# Side-chain swaps in a minibinder against ribosomal protein uL16

The binder covers a patch of large ribosomal subunit protein uL16 formed by two helices and nearby loops, where exposed hydrophobic side chains lie among acidic and basic ones. All structures and effects on binding here are a prediction model's estimates, not measurements.

Target sequence: MLMPKRVKYRKTQRGRMKGNSGRGTDVSFGSFGLKAIEPAWITSRQIEAARVAMTRFMKRDGKIWIRIFPDKPVTKKPAETRMGSGKGSPEFWVAVVKPGRIMFEADGVPKEVATEAFRLAAKKLPIKTRFIVRPDYED

Starting binder, 65 residues: DIEDLLRRYLRILRRYVALQRQYVADGDRASPARRRRQKRRIENTRIALEIFLEHLIEDIEEAAR

Modelled complex:
């Protein structure tokens, strides 16, 4: 689900610009966030594994936002080899993440639940992370 | 994994008991705003305990199979 739909994403995103409200470093949608401390390429599989881990722990409660999108394709072979052997390498997609980037947000569950959900999600990611609470959070 | 989850559950449970005891101890001497905040914290902690307990039970049952 986190892979770009080639036709629709290309058509839609050509006419759209990301807003300038922060560099994705602040919690914007929920009360809690998971922040990257290290740079990395995070694959769509890792993002999905993290999402599933959070969803499973939170069950039907709460809401999750994914703030990173795997929009960068990575190929194993140059294009000219696709014709010769009849085989090409599978592509996979990555999100380029810099330190300080909020990758996931959550709301609608107690802080303790969001903390544990994010801990489980972090196990699926290739980098160190930090749990963040929105500054105006009460409780 | 079960041990870690249980440890976290017990920490949350101790907090829940402490919040309940403080709510009773403060009684009507606490302002209405403080009473509402105390109730909200108790309810949120109770919800967290329910979710953690559900996972503990599932993990224990799976391990016993």
């Amino acid at each position: 689900m986190l892979m770009p739909k080639r036709v629709k994403y290309r058509k839609t995103q050509r006419g759209r610009m990301k807003g300038n409200s922060g560099r994705g470093t602040d919690v914007s949608f929920g009360s809690f966030g998971l922040k990257a401390i290290e740079p990395a390429w995070i694959t769509s599989r890792q993002i999905e594994a993290a999402r599933v881990a959070m969803t499973r722990f939170m069950k039907r409660d709460g809401k999750i936002w994914i703030r990173i999108f795997p929009d960068k394709p990575v190929t194993k072979k140059p294009a000219e080899t696709r014709m010769g052997s009849g085989k090409g390498s599978p592509e996979f997609w990555v999100a380029v993440v810099k330190p300080g980037r909020i990758m996931f947000e959550a709301d609608g569950v107690p802080k303790e639940v969001a903390t544990e959900a994010f801990r489980l999600a972090a196990k699926k990611l290739p980098i160190k992370t930090r749990f963040i609470v929105r500054p105006d959070y009460e409780d | 994994d079960i041990e870690d989850l249980l440890r976290r559950y017990l920490r949350i449970l101790r907090r829940y008991v402490a919040l309940q005891r403080q709510y009773v101890a403060d009684g009507d001497r606490a302002s209405p705003a403080r009473r509402r905040r105390q109730k909200r914290r108790i309810e949120n902690t109770r919800i967290a305990l329910e979710i953690f307990l559900e996972h503990l039970i599932e993990d224990i049952e799976e391990a016993a199979r």

The binder's second helix lies across the target's Phe57, Pro110 and Val113, while its first reaches Glu112, Glu116 and Arg119. Each mutant is compared with the parent sequence, the best design up to that point. Swaps are always in the binder.

## Arg41→Gln, Phe52→Tyr, His55→Tyr

This mutant is a far poorer predicted binder, and the parent stays. In the parent, Arg41 grazes the target's Asp139, Phe52 nestles among Phe57, Glu112, Val113 and Glu116, and His55 hydrogen-bonds to the Phe57 backbone. The mutant finds no reliable placement, so no one swap can be blamed.

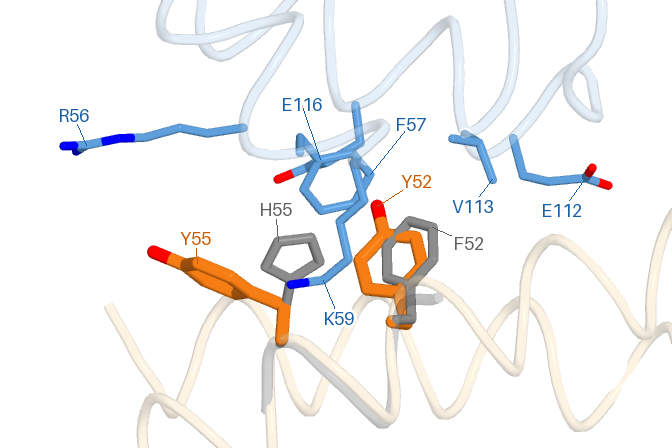
His55→Tyr and Phe52→Tyr overlaid on the parent's pose near target Phe57, Lys59 and Val113, with old side chains gray, new ones orange and target residues blue. In every panel, a dashed line is a polar contact in that particular model; the discussion ignores those that don't recur across predictions.

## Leu6→Tyr, Phe52→Met, His55→Arg

Binding is predicted to be much weaker, and the swaps are dropped. Position 6 stays off the interface. Met52 only brushes the target's Phe57, and the binder's Ile51 loses that ring. Arg55 keeps the backbone hydrogen bond and pairs with target Asp61, but sits near the like-charged Lys59. The lost hydrophobic packing probably outweighs the new salt bridge.

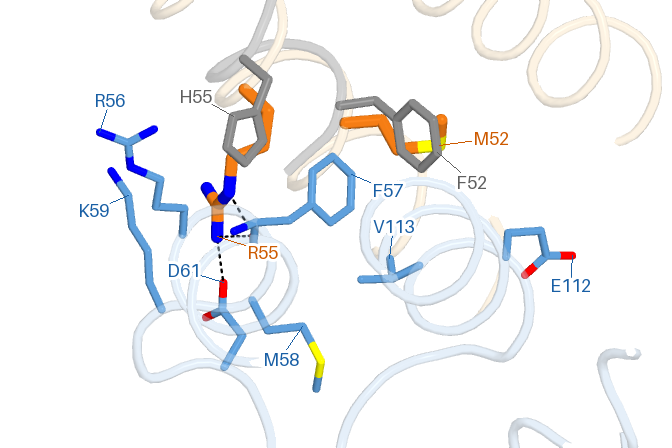
His55→Arg and Phe52→Met beside target Phe57, Lys59, Asp61 and Val113.

## Lys39→Ala, His55→Asn, Glu58→Trp

By the model, this mutant is far less likely to bind and is discarded. Lys39 has no lasting contact, but His55 rests against the target's Phe57 and Lys59, and Glu58 pairs with Lys59. Asparagine offers less surface and tryptophan no charge, which may explain why no dependable pose emerges.

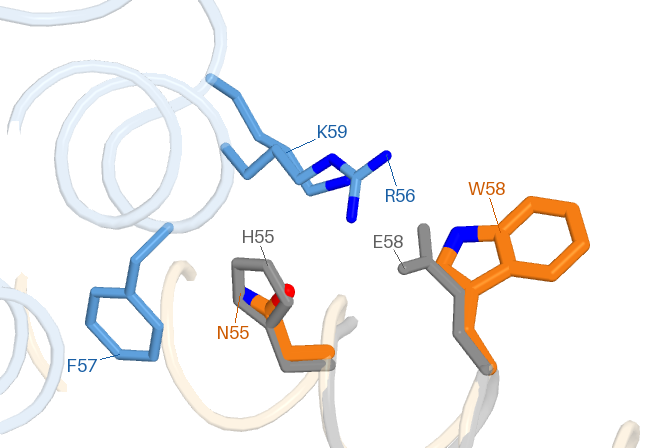
His55→Asn and Glu58→Trp overlaid on the parent's pose near target Arg56, Phe57 and Lys59.

## Arg40→Phe, Ile47→Lys, Ile51→Ala

These swaps are expected to reduce affinity sharply and are not kept. In the parent, Arg40 pairs with the target's Asp139, Ile47 covers Pro110, and Ile51 touches Phe57 and Val113. Charging one isoleucine and shortening the other plausibly spoils the hydrophobic face, and the docking becomes uncertain.

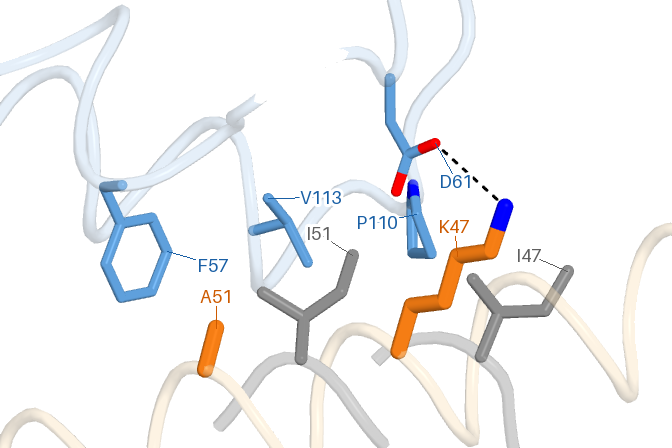
Ile51→Ala and Ile47→Lys with target Phe57, Pro110 and Val113.

## Ile12→Glu, Arg40→Tyr, His55→Leu

The result is far inferior by the score, leaving the parent in place. Ile12 leans on the target's Glu112, where another glutamate could be repelled. Tyrosine cannot keep Arg40's salt bridge, nor leucine the side-chain hydrogen bonding of His55. With no trustworthy pose, these remain possibilities.

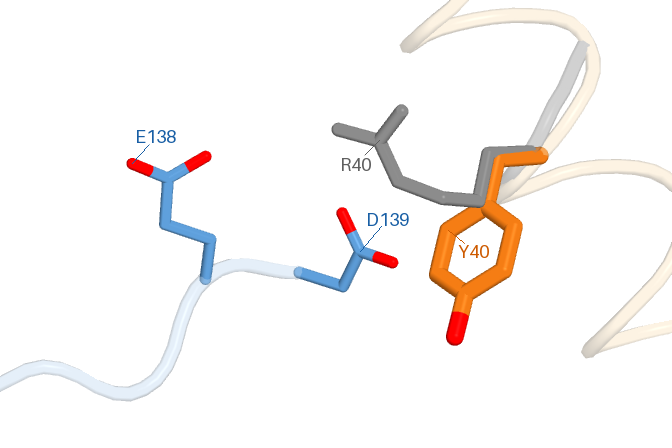
Arg40→Tyr overlaid on the parent's pose beside target Glu138 and Asp139.

## Glu3→Ala, Glu50→Arg, His55→Tyr

This mutant is a better predicted binder and becomes the parent sequence. Position 3 makes no contact either way. Position 50, previously idle, now forms a salt bridge with the target's Asp61. Tyr55 gives up histidine's hydrogen bond and Lys59 contact but spreads over Arg56, Phe57 and Leu120. The binder's Leu5 also reaches Glu116, and Ile51 reaches Asp61. Charge pairing and broader packing could both contribute.

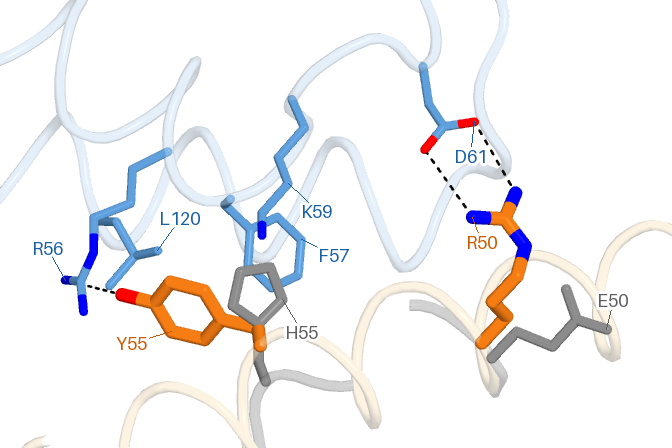
His55→Tyr and Glu50→Arg with target Arg56, Phe57, Asp61 and Leu120.

## Ile12→Leu

Predicted binding is essentially unchanged, so Ile12 stays. Leucine lies against the target's Glu112 as isoleucine does, suggesting that the branching pattern matters little here.

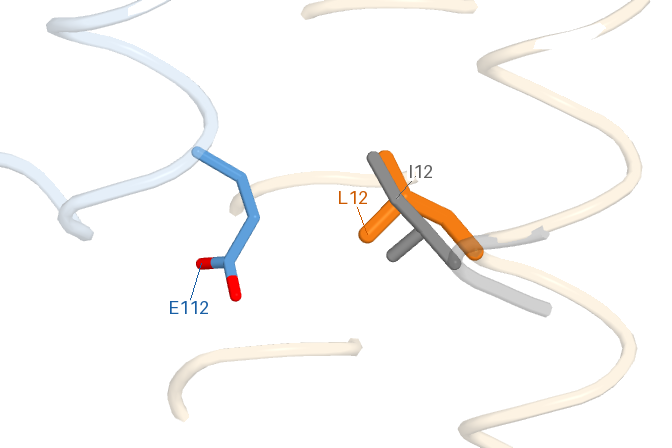
Ile12→Leu beside target Glu112.

## Leu5→Gln, Glu54→Asp, Glu58→Ala

The mutant is about level by the score and is not adopted. Gln5 hydrogen-bonds to the target's Glu116, which leucine only touches, and the binder's Arg40 bonds to the Asp139 backbone. However, Ala58 loses the Lys59 salt bridge and Ile12 leaves Glu112. Position 54 has no steady partner in either design. Gains and losses may cancel.

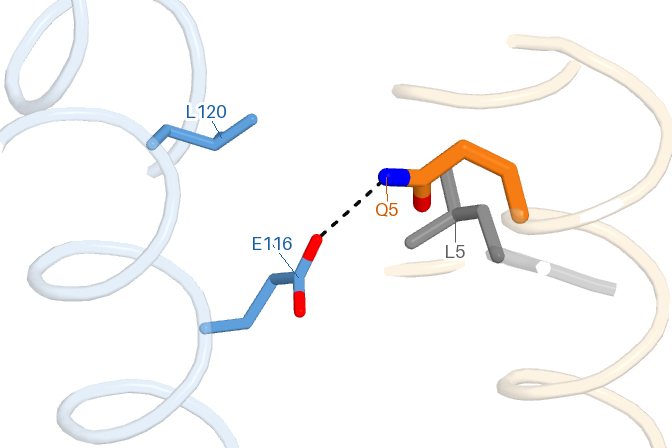
Leu5→Gln near target Glu116 and Leu120.

## Phe52→Trp

This swap alone gives a far poorer predicted binder and is rejected. Phe52 sits between the target's Phe57, Glu112, Val113 and Glu116, and with tryptophan the complex has no convincing pose. The double ring is probably too large for that space.

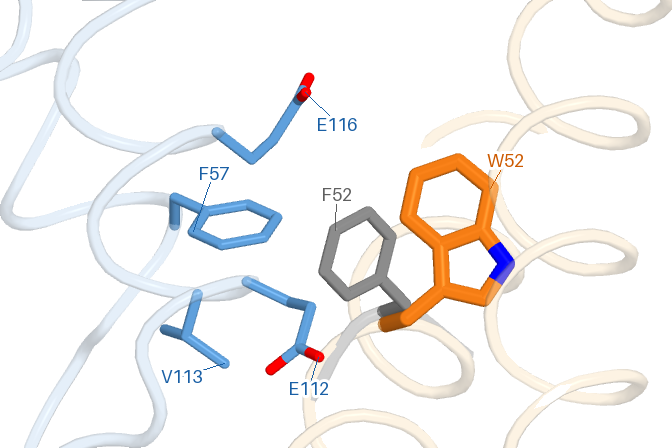
Phe52→Trp overlaid on the parent's pose among target Phe57, Glu112, Val113 and Glu116.

## Leu6→Tyr, Glu58→Asp, Asp59→Met

The mutant is predicted to bind more tightly, and all three swaps carry forward. Tyr6 stays clear of the target, Asp58 preserves the salt bridge to the target's Lys59, and Met59 forfeits one to Arg56. The binder's Arg40 gains a hydrogen bond to the Asp139 backbone. These contacts do not readily explain the improvement.

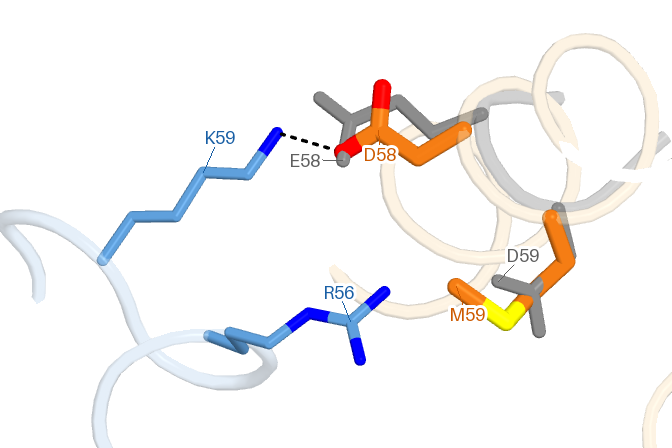
Glu58→Asp and Asp59→Met with target Arg56 and Lys59.

## Leu5→Gln

On its own, this swap is expected to enhance affinity, and it joins the parent sequence. A hydrogen bond replaces leucine's packing against the target's Glu116, and the neighboring binder residue Asp4 gains a salt bridge to Arg119. An amide seems to suit this charged edge. Earlier, the companion swaps or the different parent may have masked the benefit.

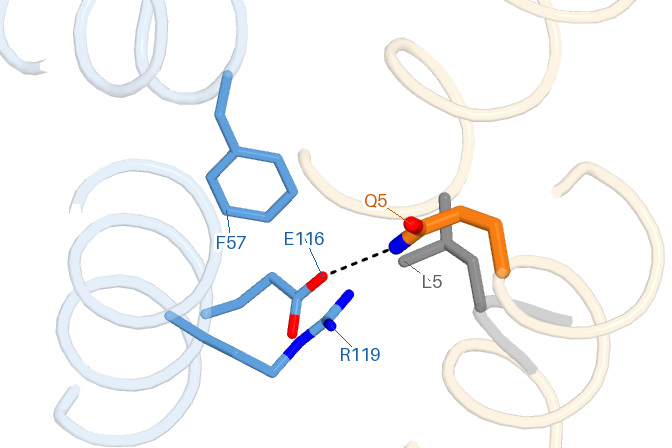
Leu5→Gln with target Phe57, Glu116 and Arg119.

## Arg8→Pro, Arg40→Asn, Phe52→His

This combination is far less likely to bind, by the model, and is set aside. All three positions lose their target contacts: Arg8 with Glu116 and Arg119, Arg40 with Asp139, and Phe52 with its site beside Phe57. The binder shifts, and its Asp4, Ile12 and Arg15 let go too. Proline may distort the first helix, while histidine is probably too polar to replace phenylalanine.

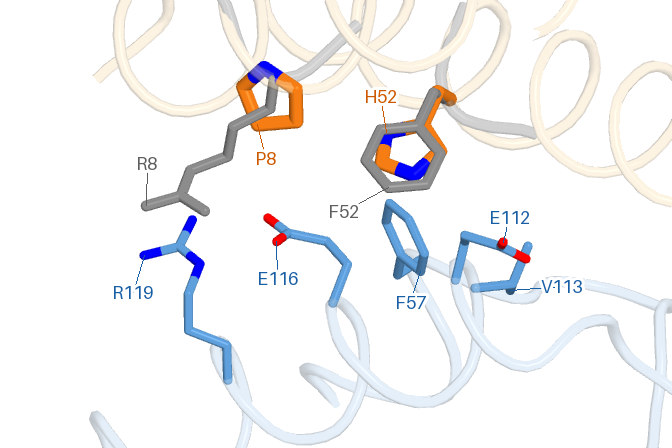
Phe52→His and Arg8→Pro with target Phe57, Val113, Glu116 and Arg119.

## Asp4→Tyr, Ile47→Glu, Asp58→Gln

Much weaker binding is predicted, so the parent stands. The swaps remove the acids that pair with the target's Arg119 and Lys59, and put a charge where Ile47 covers Pro110. Any of these could account for the lack of a settled pose.

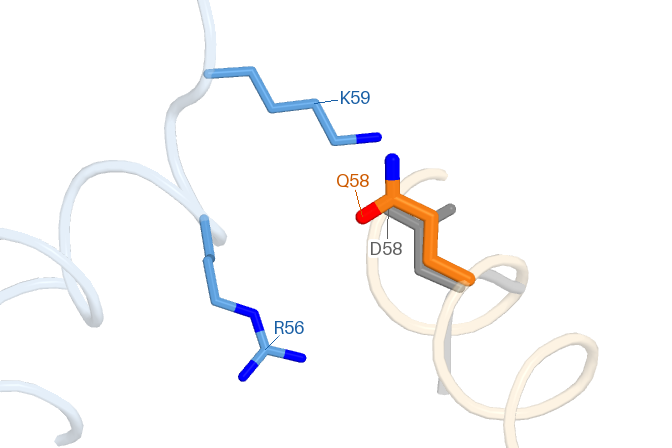
Asp58→Gln overlaid on the parent's pose near target Arg56 and Lys59.

## Arg41→Ala, Ile47→Glu, Tyr55→Val

This mutant is far inferior by the score and is not retained. In the parent, Arg41 now pairs with the target's Asp139, Ile47 covers Pro110, and Tyr55 spans Arg56, Phe57 and Leu120. The swaps alter anchors all along the second helix, and the model cannot place the binder with confidence.

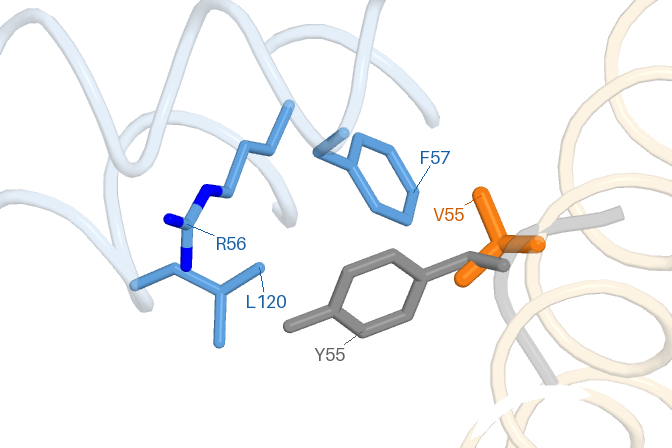
Tyr55→Val with target Arg56, Phe57 and Leu120.

## Arg40→Gln

Expected affinity holds about steady, and Arg40 remains. Glutamine loses arginine's contact with the target's Asp139, so that contact appears dispensable, perhaps because the binder's Arg41 supplies the salt bridge.

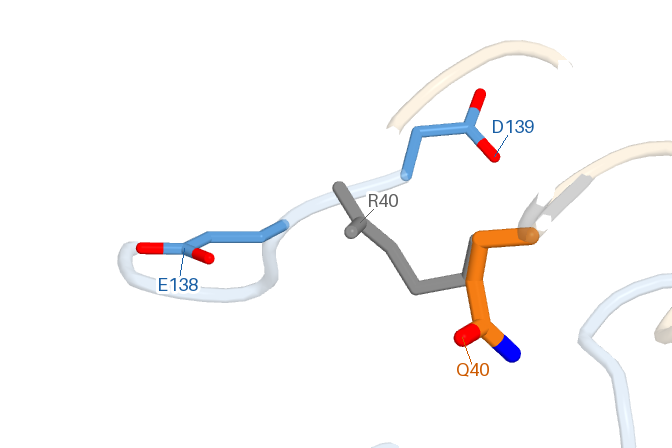
Arg40→Gln beside target Glu138 and Asp139.

## Asn44→Ala

The mutant is neither a better nor a poorer predicted binder, and Asn44 is kept. Alanine still touches the target's Pro110, implying that the amide adds little.

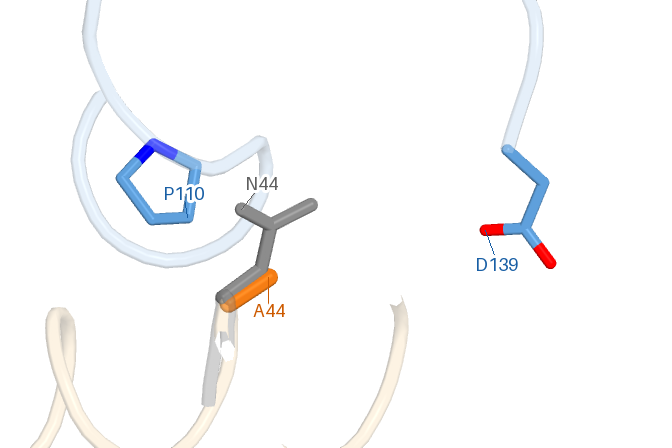
Asn44→Ala with target Pro110 and Asp139.

## Tyr55→Val

Alone, this swap is predicted to make binding much weaker, and Tyr55 stays. Valine touches the target's Phe57 but no longer reaches Arg56 or Leu120. Hydrophobicity apparently needs to come with reach at this position.

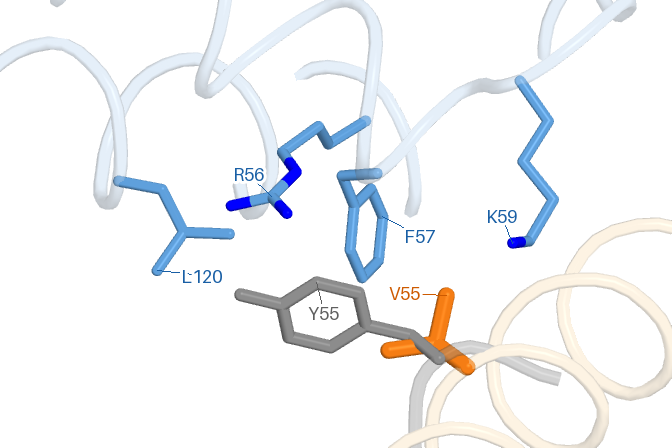
Tyr55→Val with target Arg56, Phe57, Lys59 and Leu120.

## The resulting design

The best design carries Glu3→Ala, Leu5→Gln, Leu6→Tyr, Glu50→Arg, His55→Tyr, Glu58→Asp and Asp59→Met. It is a far better predicted binder than the starting sequence, with a confidently modelled interface.

Final sequence: DIADQYRRYLRILRRYVALQRQYVADGDRASPARRRRQKRRIENTRIALRIFLEYLIDMIEEAAR

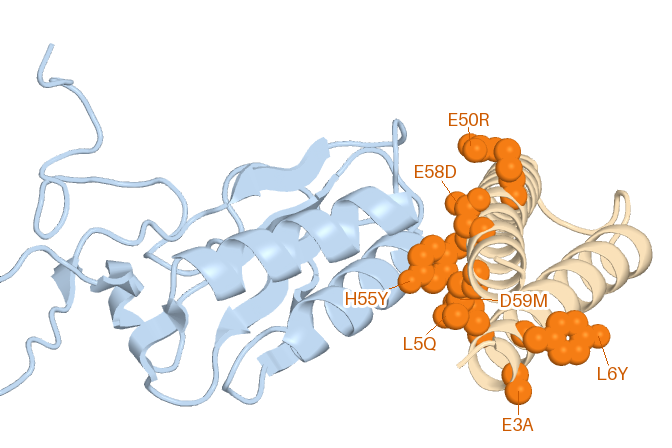
The final complex, with the target pale blue, the binder pale orange and side chains that differ from the start as orange spheres.

## What uL16 wants from a binder

The predictions favor a hydrophobic center built around the target's Phe57, with phenylalanine at binder position 52 and tyrosine at 55. Tryptophan at 52 and valine at 55 are each enough to reduce predicted affinity greatly. The predictions also favor keeping Ile47 over Pro110 and Ile51 against Phe57 and Val113, though these were changed only alongside other residues.

Around that center, the model favors complementary polar groups. Binder Gln5 and Arg8 meet Glu116, Arg15 meets Glu112, Arg41 meets Asp139, and Arg50 meets Asp61. The binder's Asp4, Asp58 and Glu62 pair with Arg119, Lys59 and Arg56, respectively. Of these, only Gln5 shows a predicted benefit in isolation. Positions 12, 40 and 44 tolerate leucine, glutamine and alanine, respectively.

The predictions argue against resizing the central aromatics to tryptophan or valine and, less directly, against a charge at position 47 or a proline within the first helix.